Engineer: The target is the Rx N-terminal domain-containing protein from Triticum aestivum.

Target sequence: MMEADLKAQATTAMGLLHGISHASLPLEFIDSALRTIQETDSAIRPRVQPDNAAQRLTSSHSLAFATREVAELELSVEAAITVVSRWLDSKVDGLQGLPANTWRVQSDELVAAVANAGEMLEAAAMNWYYASGVLDVIVTCWFNHIPLNIREVWVQDARTSLASARDHLNDARASVSKACAAAARARDAGKIILDFL

Starting minibinder: MQLFMELMYQVLKRFFNNHKELKKMKDVFINAMQDAMKDYELKTLEEVIEKFRERAMEYAKGMSEEDKKTVKMKFEFFKKLMKALYKGLN

Co-folded model of the target and the binder:
Amino acid sequence: MMEADLKAQATTAMGLLHGISHASLPLEFIDSALRTIQETDSAIRPRVQPDNAAQRLTSSHSLAFATREVAELELSVEAAITVVSRWLDSKVDGLQGLPANTWRVQSDELVAAVANAGEMLEAAAMNWYYASGVLDVIVTCWFNHIPLNIREVWVQDARTSLASARDHLNDARASVSKACAAAARARDAGKIILDFL
Amino acid sequence: MQLFMELMYQVLKRFFNNHKELKKMKDVFINAMQDAMKDYELKTLEEVIEKFRERAMEYAKGMSEEDKKTVKMKFEFFKKLMKALYKGLN
């Protein structure tokens, strides 16, 4: 592969990193999912009709969309870092100095942050579906006129799972924010390197 | 056991109606529970769970390996709900 071709690909990768640094959709979907959890927890705290609480969890669009957006981020990150790393590896002695060190640190942080966001969204989804399922059991029993002498235990299980999903979503949100910041710093370091070569 | 399975069937229907992004898995578990409900020899929770598992894996047979893995994970999730429902009835 010609060096000019690798440099052109590395320049395109800076555009990908720019896009990653401004990725607002995964944060928006995570925030929407967090609001749904808060609304659901508020709905089940008093002894209100469980159908209202279950209905708030009926739409998992926000969680599913957040998961898809983070998966798309992972692909974009891998593509960008692969190209830039190949270009950097094509140099005789490798680049030293602050921009090269910044690139290495920020690209590593970017990869780790996006991977962690995906893991936290998966854990959040498991807890979200469990809480939703428990509420569906309660509603099914209510519509069939079956008394639930352990309803408070099931409500507590649902609330515990929602709290866990909230915690994982908060961690995912923090990881996406770290990824956006790392992408911006990696992009800036990469542009400096490209300008010198 | 028939009341339990009927209630769990209703739980499954409500769950998949509420989570349409999981539509790919719906028929696997709905059909598995229907098969379990037709088996009058099931006398214990453990027998119902095992029949449900067996039938779900059979309905998942033609799916990709990734989808089969998802089916196994969702079965473990539904097993927890079955245990919770059973405990609440008894």
């Amino acid at each position: 592969m010609m060096e000019a071709d690798l440099k052109a690909q590395a320049t395109t990768a800076m555009g990908l990193l720019h896009g990653i640094s401004h990725a607002s959709l995964p944060l928006e979907f995570i925030d929407s999912a967090l609001r749904t959890i808060q609304e659901t927890d508020s709905a089940i705290r008093p002894r209100v009709q469980p159908d209202n609480a279950a209905q708030r969890l009926t739409s998992s669009h926000s969680l599913a969309f957040a998961t898809r957006e983070v998966a798309e981020l992972e692909l974009s990150v891998e593509a960008a870092i692969t190209v830039v790393s190949r270009w950097l590896d094509s140099k005789v002695d490798g680049l030293q100095g602050l921009p090269a060190n910044t690139w290495r640190v920020q690209s590593d942080e970017l990869v780790a942050a996006v991977a962690n966001a995906g893991e936290m969204l998966e854990a959040a989804a498991m807890n979200w579906y469990y809480a939703s399922g428990v509420l569906d059991v309660i509603v099914t029993c209510w519509f069939n006129h079956i008394p639930l002498n352990i309803r408070e235990v099931w409500v507590q299980d649902a609330r515990t799972s929602l709290a866990s999903a909230r915690d994982h979503l908060n961690d995912a949100r923090a990881s996406v924010s770290k990824a956006c910041a790392a992408a911006a710093r990696a992009r800036d370091a990469g542009k400096i390197i490209l300008d010198f070569l | 056991m028939q009341l339990f399975m009927e209630l769990m069937y209703q739980v499954l229907k409500r769950f998949f109606n509420n989570h349409k992004e999981l539509k790919k898995m719906k028929d696997v578990f709905i059909n598995a529970m229907q098969d379990a409900m037709k088996d009058y020899e099931l006398k214990t929770l453990e027998e119902v769970i095992e029949k449900f598992r067996e039938r779900a894996m059979e309905y998942a047979k033609g799916m990709s390996e990734e989808d089969k893995k998802t089916v196994k994970m969702k079965f473990e999730f539904f097993k927890k709900l079955m245990k919770a429902l059973y405990k609440g009835l008894n």

Analyst: All structures and outcomes here are computed predictions, untested by experiment.

Engineer: The first candidate is L89F. Binder Leu89, in helix 4, rests against target Ile146. Is it predicted to bind worse than the parent sequence?

Analyst: Yes, far worse, so the parent sequence stays. No reliable bound arrangement emerges. Phenylalanine may be too bulky for this spot, though there are no contacts to confirm that.

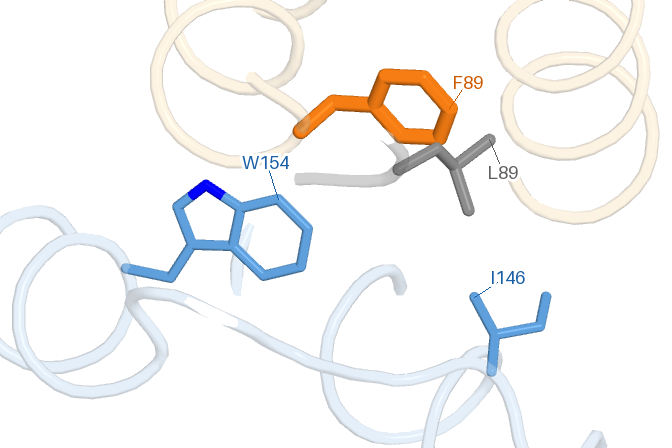
L89F beside target Ile146 and Trp154, with the old side chain gray, the new one orange and target residues blue. Throughout, dashed lines are the polar contacts of just the one model drawn; a bond that most other predictions lack is treated as absent in the text.

Engineer: Binder loop residue His19 touches target Tyr129 and hydrogen-bonds to Ser132. What does H19W do to binding?

Analyst: It greatly weakens predicted binding, so His19 stays. The candidate cannot be placed with confidence. The larger ring plausibly cannot fit while keeping histidine's hydrogen bond.

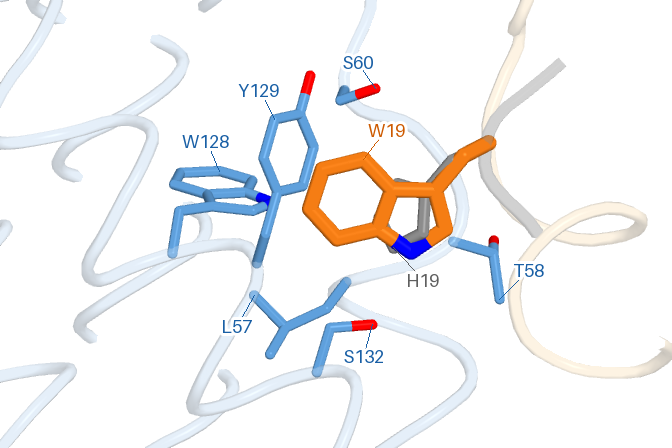
H19W laid onto the parent sequence's pose, near target Trp128, Tyr129 and Ser132.

Engineer: Binder Leu7, in helix 1, contacts target Asn144 and Ile146. Is L7Y likely to hurt the interaction?

Analyst: Yes, it is predicted to hurt badly, and Leu7 is kept. The binding geometry becomes uncertain, perhaps because a long aromatic side chain with a polar tip fits poorly against target Ile146.

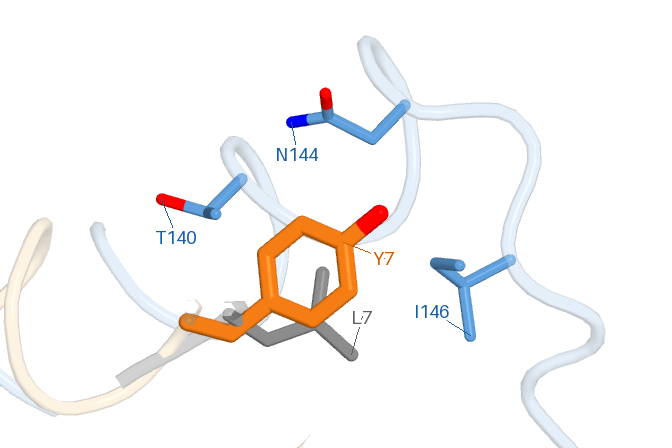
L7Y near target Thr140, Asn144 and Ile146.

Engineer: Binder Val11, also in helix 1, sits against target Val137 and Thr140. State whether V11A is favourable or unfavourable for binding.

Analyst: Strongly unfavourable in the prediction, so it is dropped. No dependable complex appears. Alanine is probably too short to cover the surface that valine's branches bury.

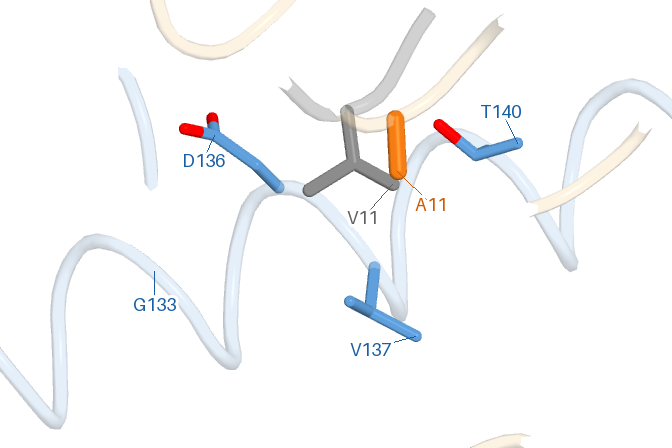
V11A among target Gly133, Asp136, Val137 and Thr140.

Engineer: At that same valine, what does V11H do to affinity?

Analyst: It sharply lowers predicted affinity, and Val11 stays. Again the placement is unreliable. With both a smaller residue and a larger, more polar one faring badly, the site seems to need a close hydrophobic fit.

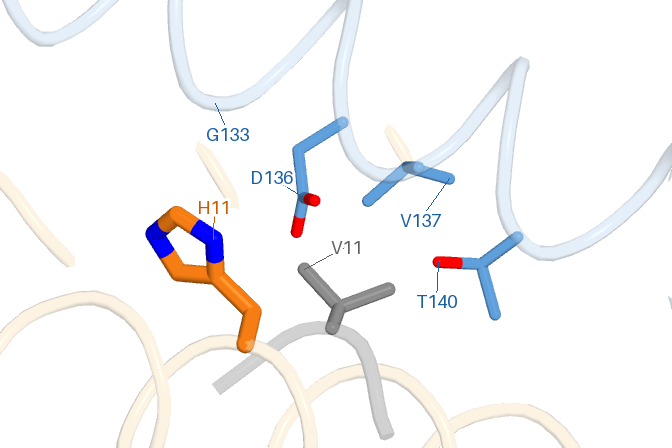
V11H among target Gly133, Asp136, Val137 and Thr140.

Engineer: Binder loop residue Glu21 hydrogen-bonds to target Tyr129. So if I introduce E21D, does binding go down?

Analyst: No, predicted binding holds steady, and the parent sequence is unchanged. The shorter aspartate makes no lasting contact with the target, which suggests that the hydrogen bond contributes little.

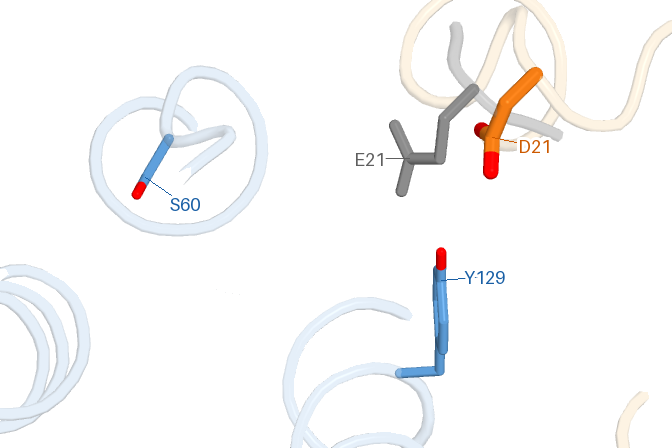
E21D near target Ser60 and Tyr129.

Engineer: Binder Ala84, in helix 4, touches target Trp154. Is the candidate with A84L a worse binder than the parent sequence?

Analyst: No, it is predicted to bind better and becomes the parent sequence. Leu84 reaches target Val134 and Val137 as well as Trp154. Filling that hydrophobic patch probably outweighs the salt bridge lost between binder Arg14 and target Asp51.

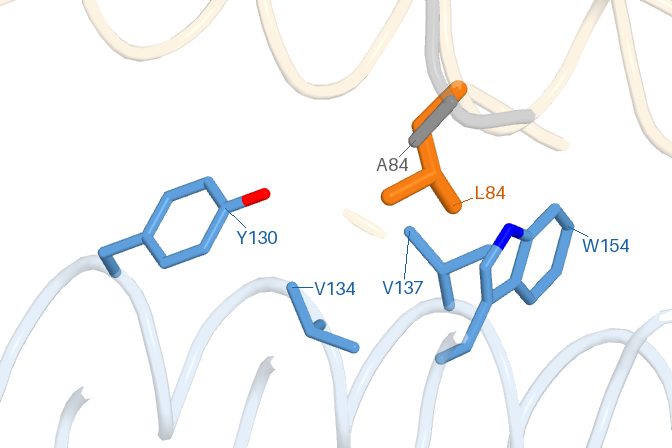
A84L with target Tyr130, Val134, Val137 and Trp154.

Engineer: With binder Leu84 now on that patch, what does L84K do to binding?

Analyst: It weakens modelled binding, so Leu84 stays. Lysine keeps target Val134 and Trp154 and forms a salt bridge with Asp157. Binder Arg14 also regains its bridge, but binder positions 81 and 84 both lose target Val137. Hydrophobic coverage appears to matter more here than added charge pairs.

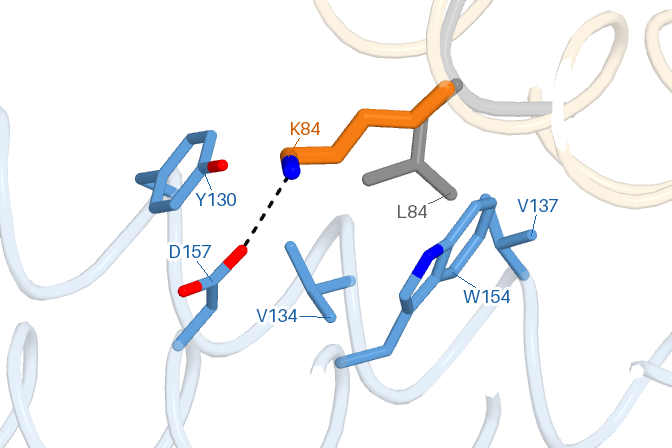
L84K with target Val134, Val137, Trp154 and Asp157.

Engineer: Binder Val11 now contacts target Asp136, Val137 and Thr140. Is V11S likely to harm the interaction?

Analyst: Yes, harm is predicted, and valine is retained. Serine touches target Val137 and hydrogen-bonds to Thr140, but binder Leu81 and Leu84 lose target Val137, and binder Leu89 loses target Ile146. Valine's nonpolar bulk may help seat helix 4 as well as its own helix.

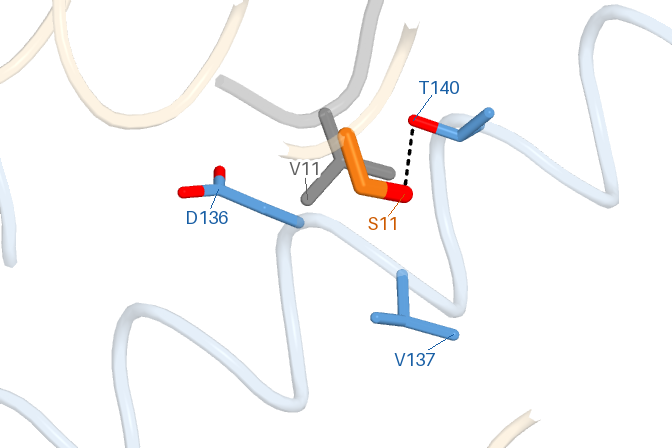
V11S beside target Asp136, Val137 and Thr140.

Engineer: Binder Arg14, in helix 1, lies against target Asp136 and Val139. Is R14H favourable or unfavourable?

Analyst: Unfavourable for predicted binding, so Arg14 stays. Histidine hydrogen-bonds to target Asp136 but no longer reaches Val139, and binder Leu81 and Leu84 lose target Val137. Arginine's length probably provides packing that a short ring cannot.

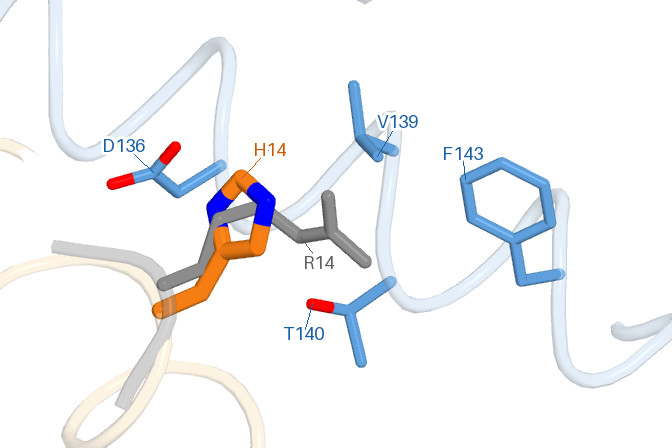
R14H near target Asp136, Val139, Thr140 and Phe143.

Engineer: Binder Phe77, in helix 4, meets target Tyr129 and Tyr130. What does F77V do to affinity?

Analyst: It raises predicted affinity and joins A84L in the parent sequence. Valine keeps both tyrosines and adds target Met126. Binder Met73 now reaches target Glu122 and Met126, and binder Lys74 reaches target Tyr129, although binder Leu81 and Leu89 lose target Val137 and Ile146, respectively. Removing the rigid ring may let this stretch of helix settle closer.

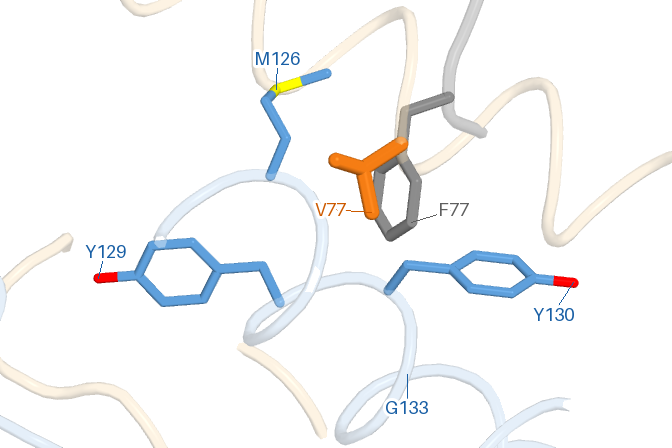
F77V with target Met126, Tyr129, Tyr130 and Gly133.

Engineer: Binder Val77 now touches target Met126 and both tyrosines. If I introduce V77M, does binding drop?

Analyst: No, it is predicted to hold steady, and Val77 stays. Methionine keeps the tyrosines but loses target Met126, while binder Arg14 regains its salt bridge to target Asp51. Either nonaromatic side chain seems to fit, so that particular Met126 contact looks dispensable.

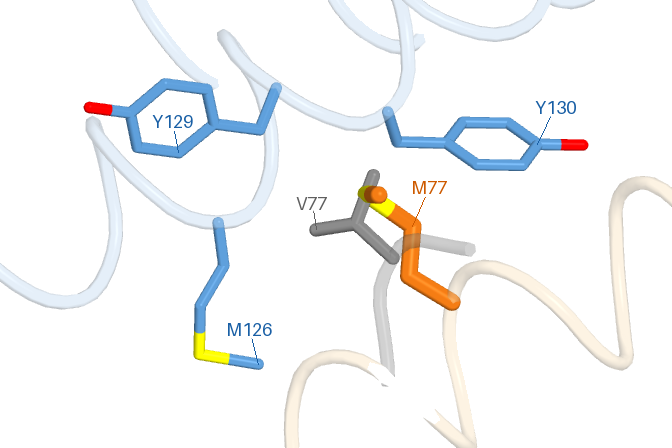
V77M beside target Met126, Tyr129 and Tyr130.

Engineer: Binder Lys74, in helix 4, leans on target Tyr129. Does K74L make a worse binder than the parent sequence?

Analyst: No, predicted binding is about the same, and Lys74 is kept. Leucine only grazes target Tyr129, while binder Met73 picks up that ring and leaves target Glu122. This shift may compensate.

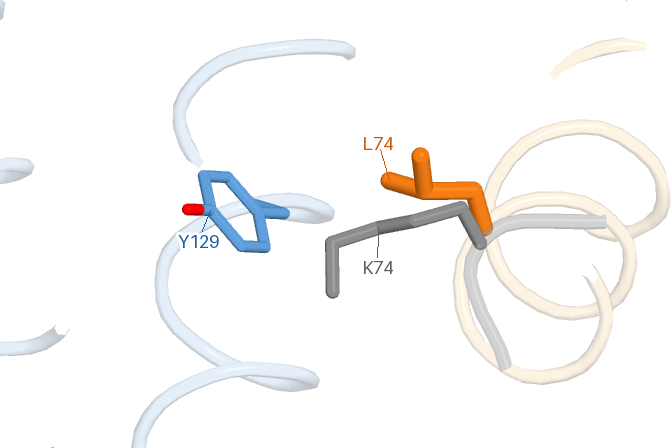
K74L next to target Tyr129.

Engineer: Binder Lys69, in the same helix, forms a salt bridge with target Glu122. What does K69G do to binding?

Analyst: Nothing notable in the prediction, so the substitution is not carried forward. Glycine has no persistent target contact. The bridge probably adds little, as is common when water competes for the charges.

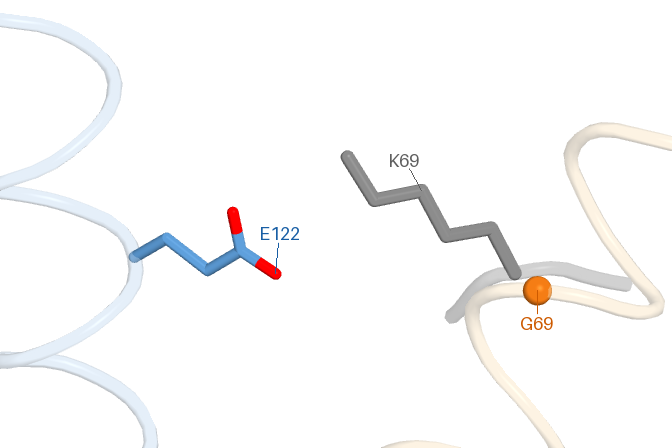
K69G near target Glu122.

Engineer: Binder Met73, also in helix 4, contacts target Glu122 and Met126. Is M73K likely to hurt the interaction?

Analyst: No, the interaction is expected to stay about the same, and Met73 remains. Lysine preserves both contacts and adds a salt bridge to target Glu122. The cost of stripping water from the charges may cancel the gain.

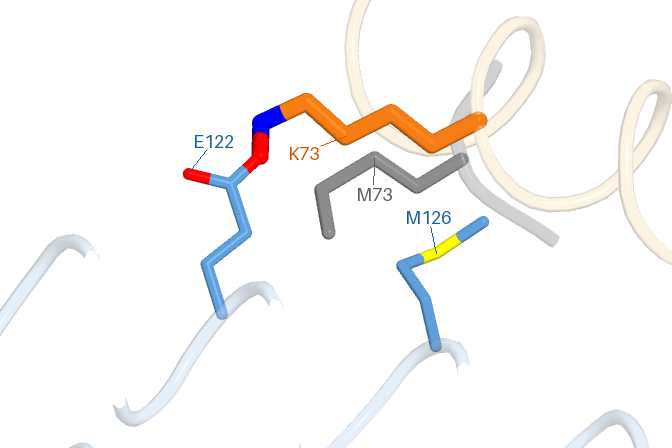
M73K beside target Glu122 and Met126.

Engineer: Which candidate ranks best overall?

Analyst: The one carrying F77V/A84L, which has a confidently modelled interface and is predicted to bind far better than the start.

Its sequence: MQLFMELMYQVLKRFFNNHKELKKMKDVFINAMQDAMKDYELKTLEEVIEKFRERAMEYAKGMSEEDKKTVKMKFEVFKKLMKLLYKGLN

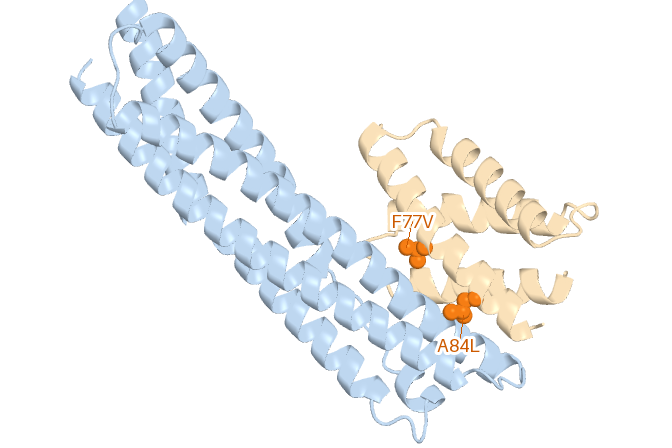
The whole final complex, with the target pale blue, the binder pale orange and the F77V/A84L side chains as orange spheres.

Engineer: What does this target want from a binder?

Analyst: The predictions favour hydrophobic side chains of well-matched size. These are binder Val11 against target Val137 and Thr140, binder Leu84 against target Val134, Val137 and Trp154, and valine or methionine at binder position 77 against target Tyr129 and Tyr130. They also favour keeping the binder's long Arg14 along target Asp136 and Val139, and its His19 hydrogen-bonded to target Ser132.

On the binder, they argue against bulky aromatics replacing Leu7, His19 or Leu89, phenylalanine at 77, smaller or polar residues at 11, histidine at 14, and alanine or lysine at 84. Binder positions 21, 69, 73 and 74 tolerate the substitutions tried. Added salt bridges bring no clear predicted benefit, so close nonpolar packing comes first.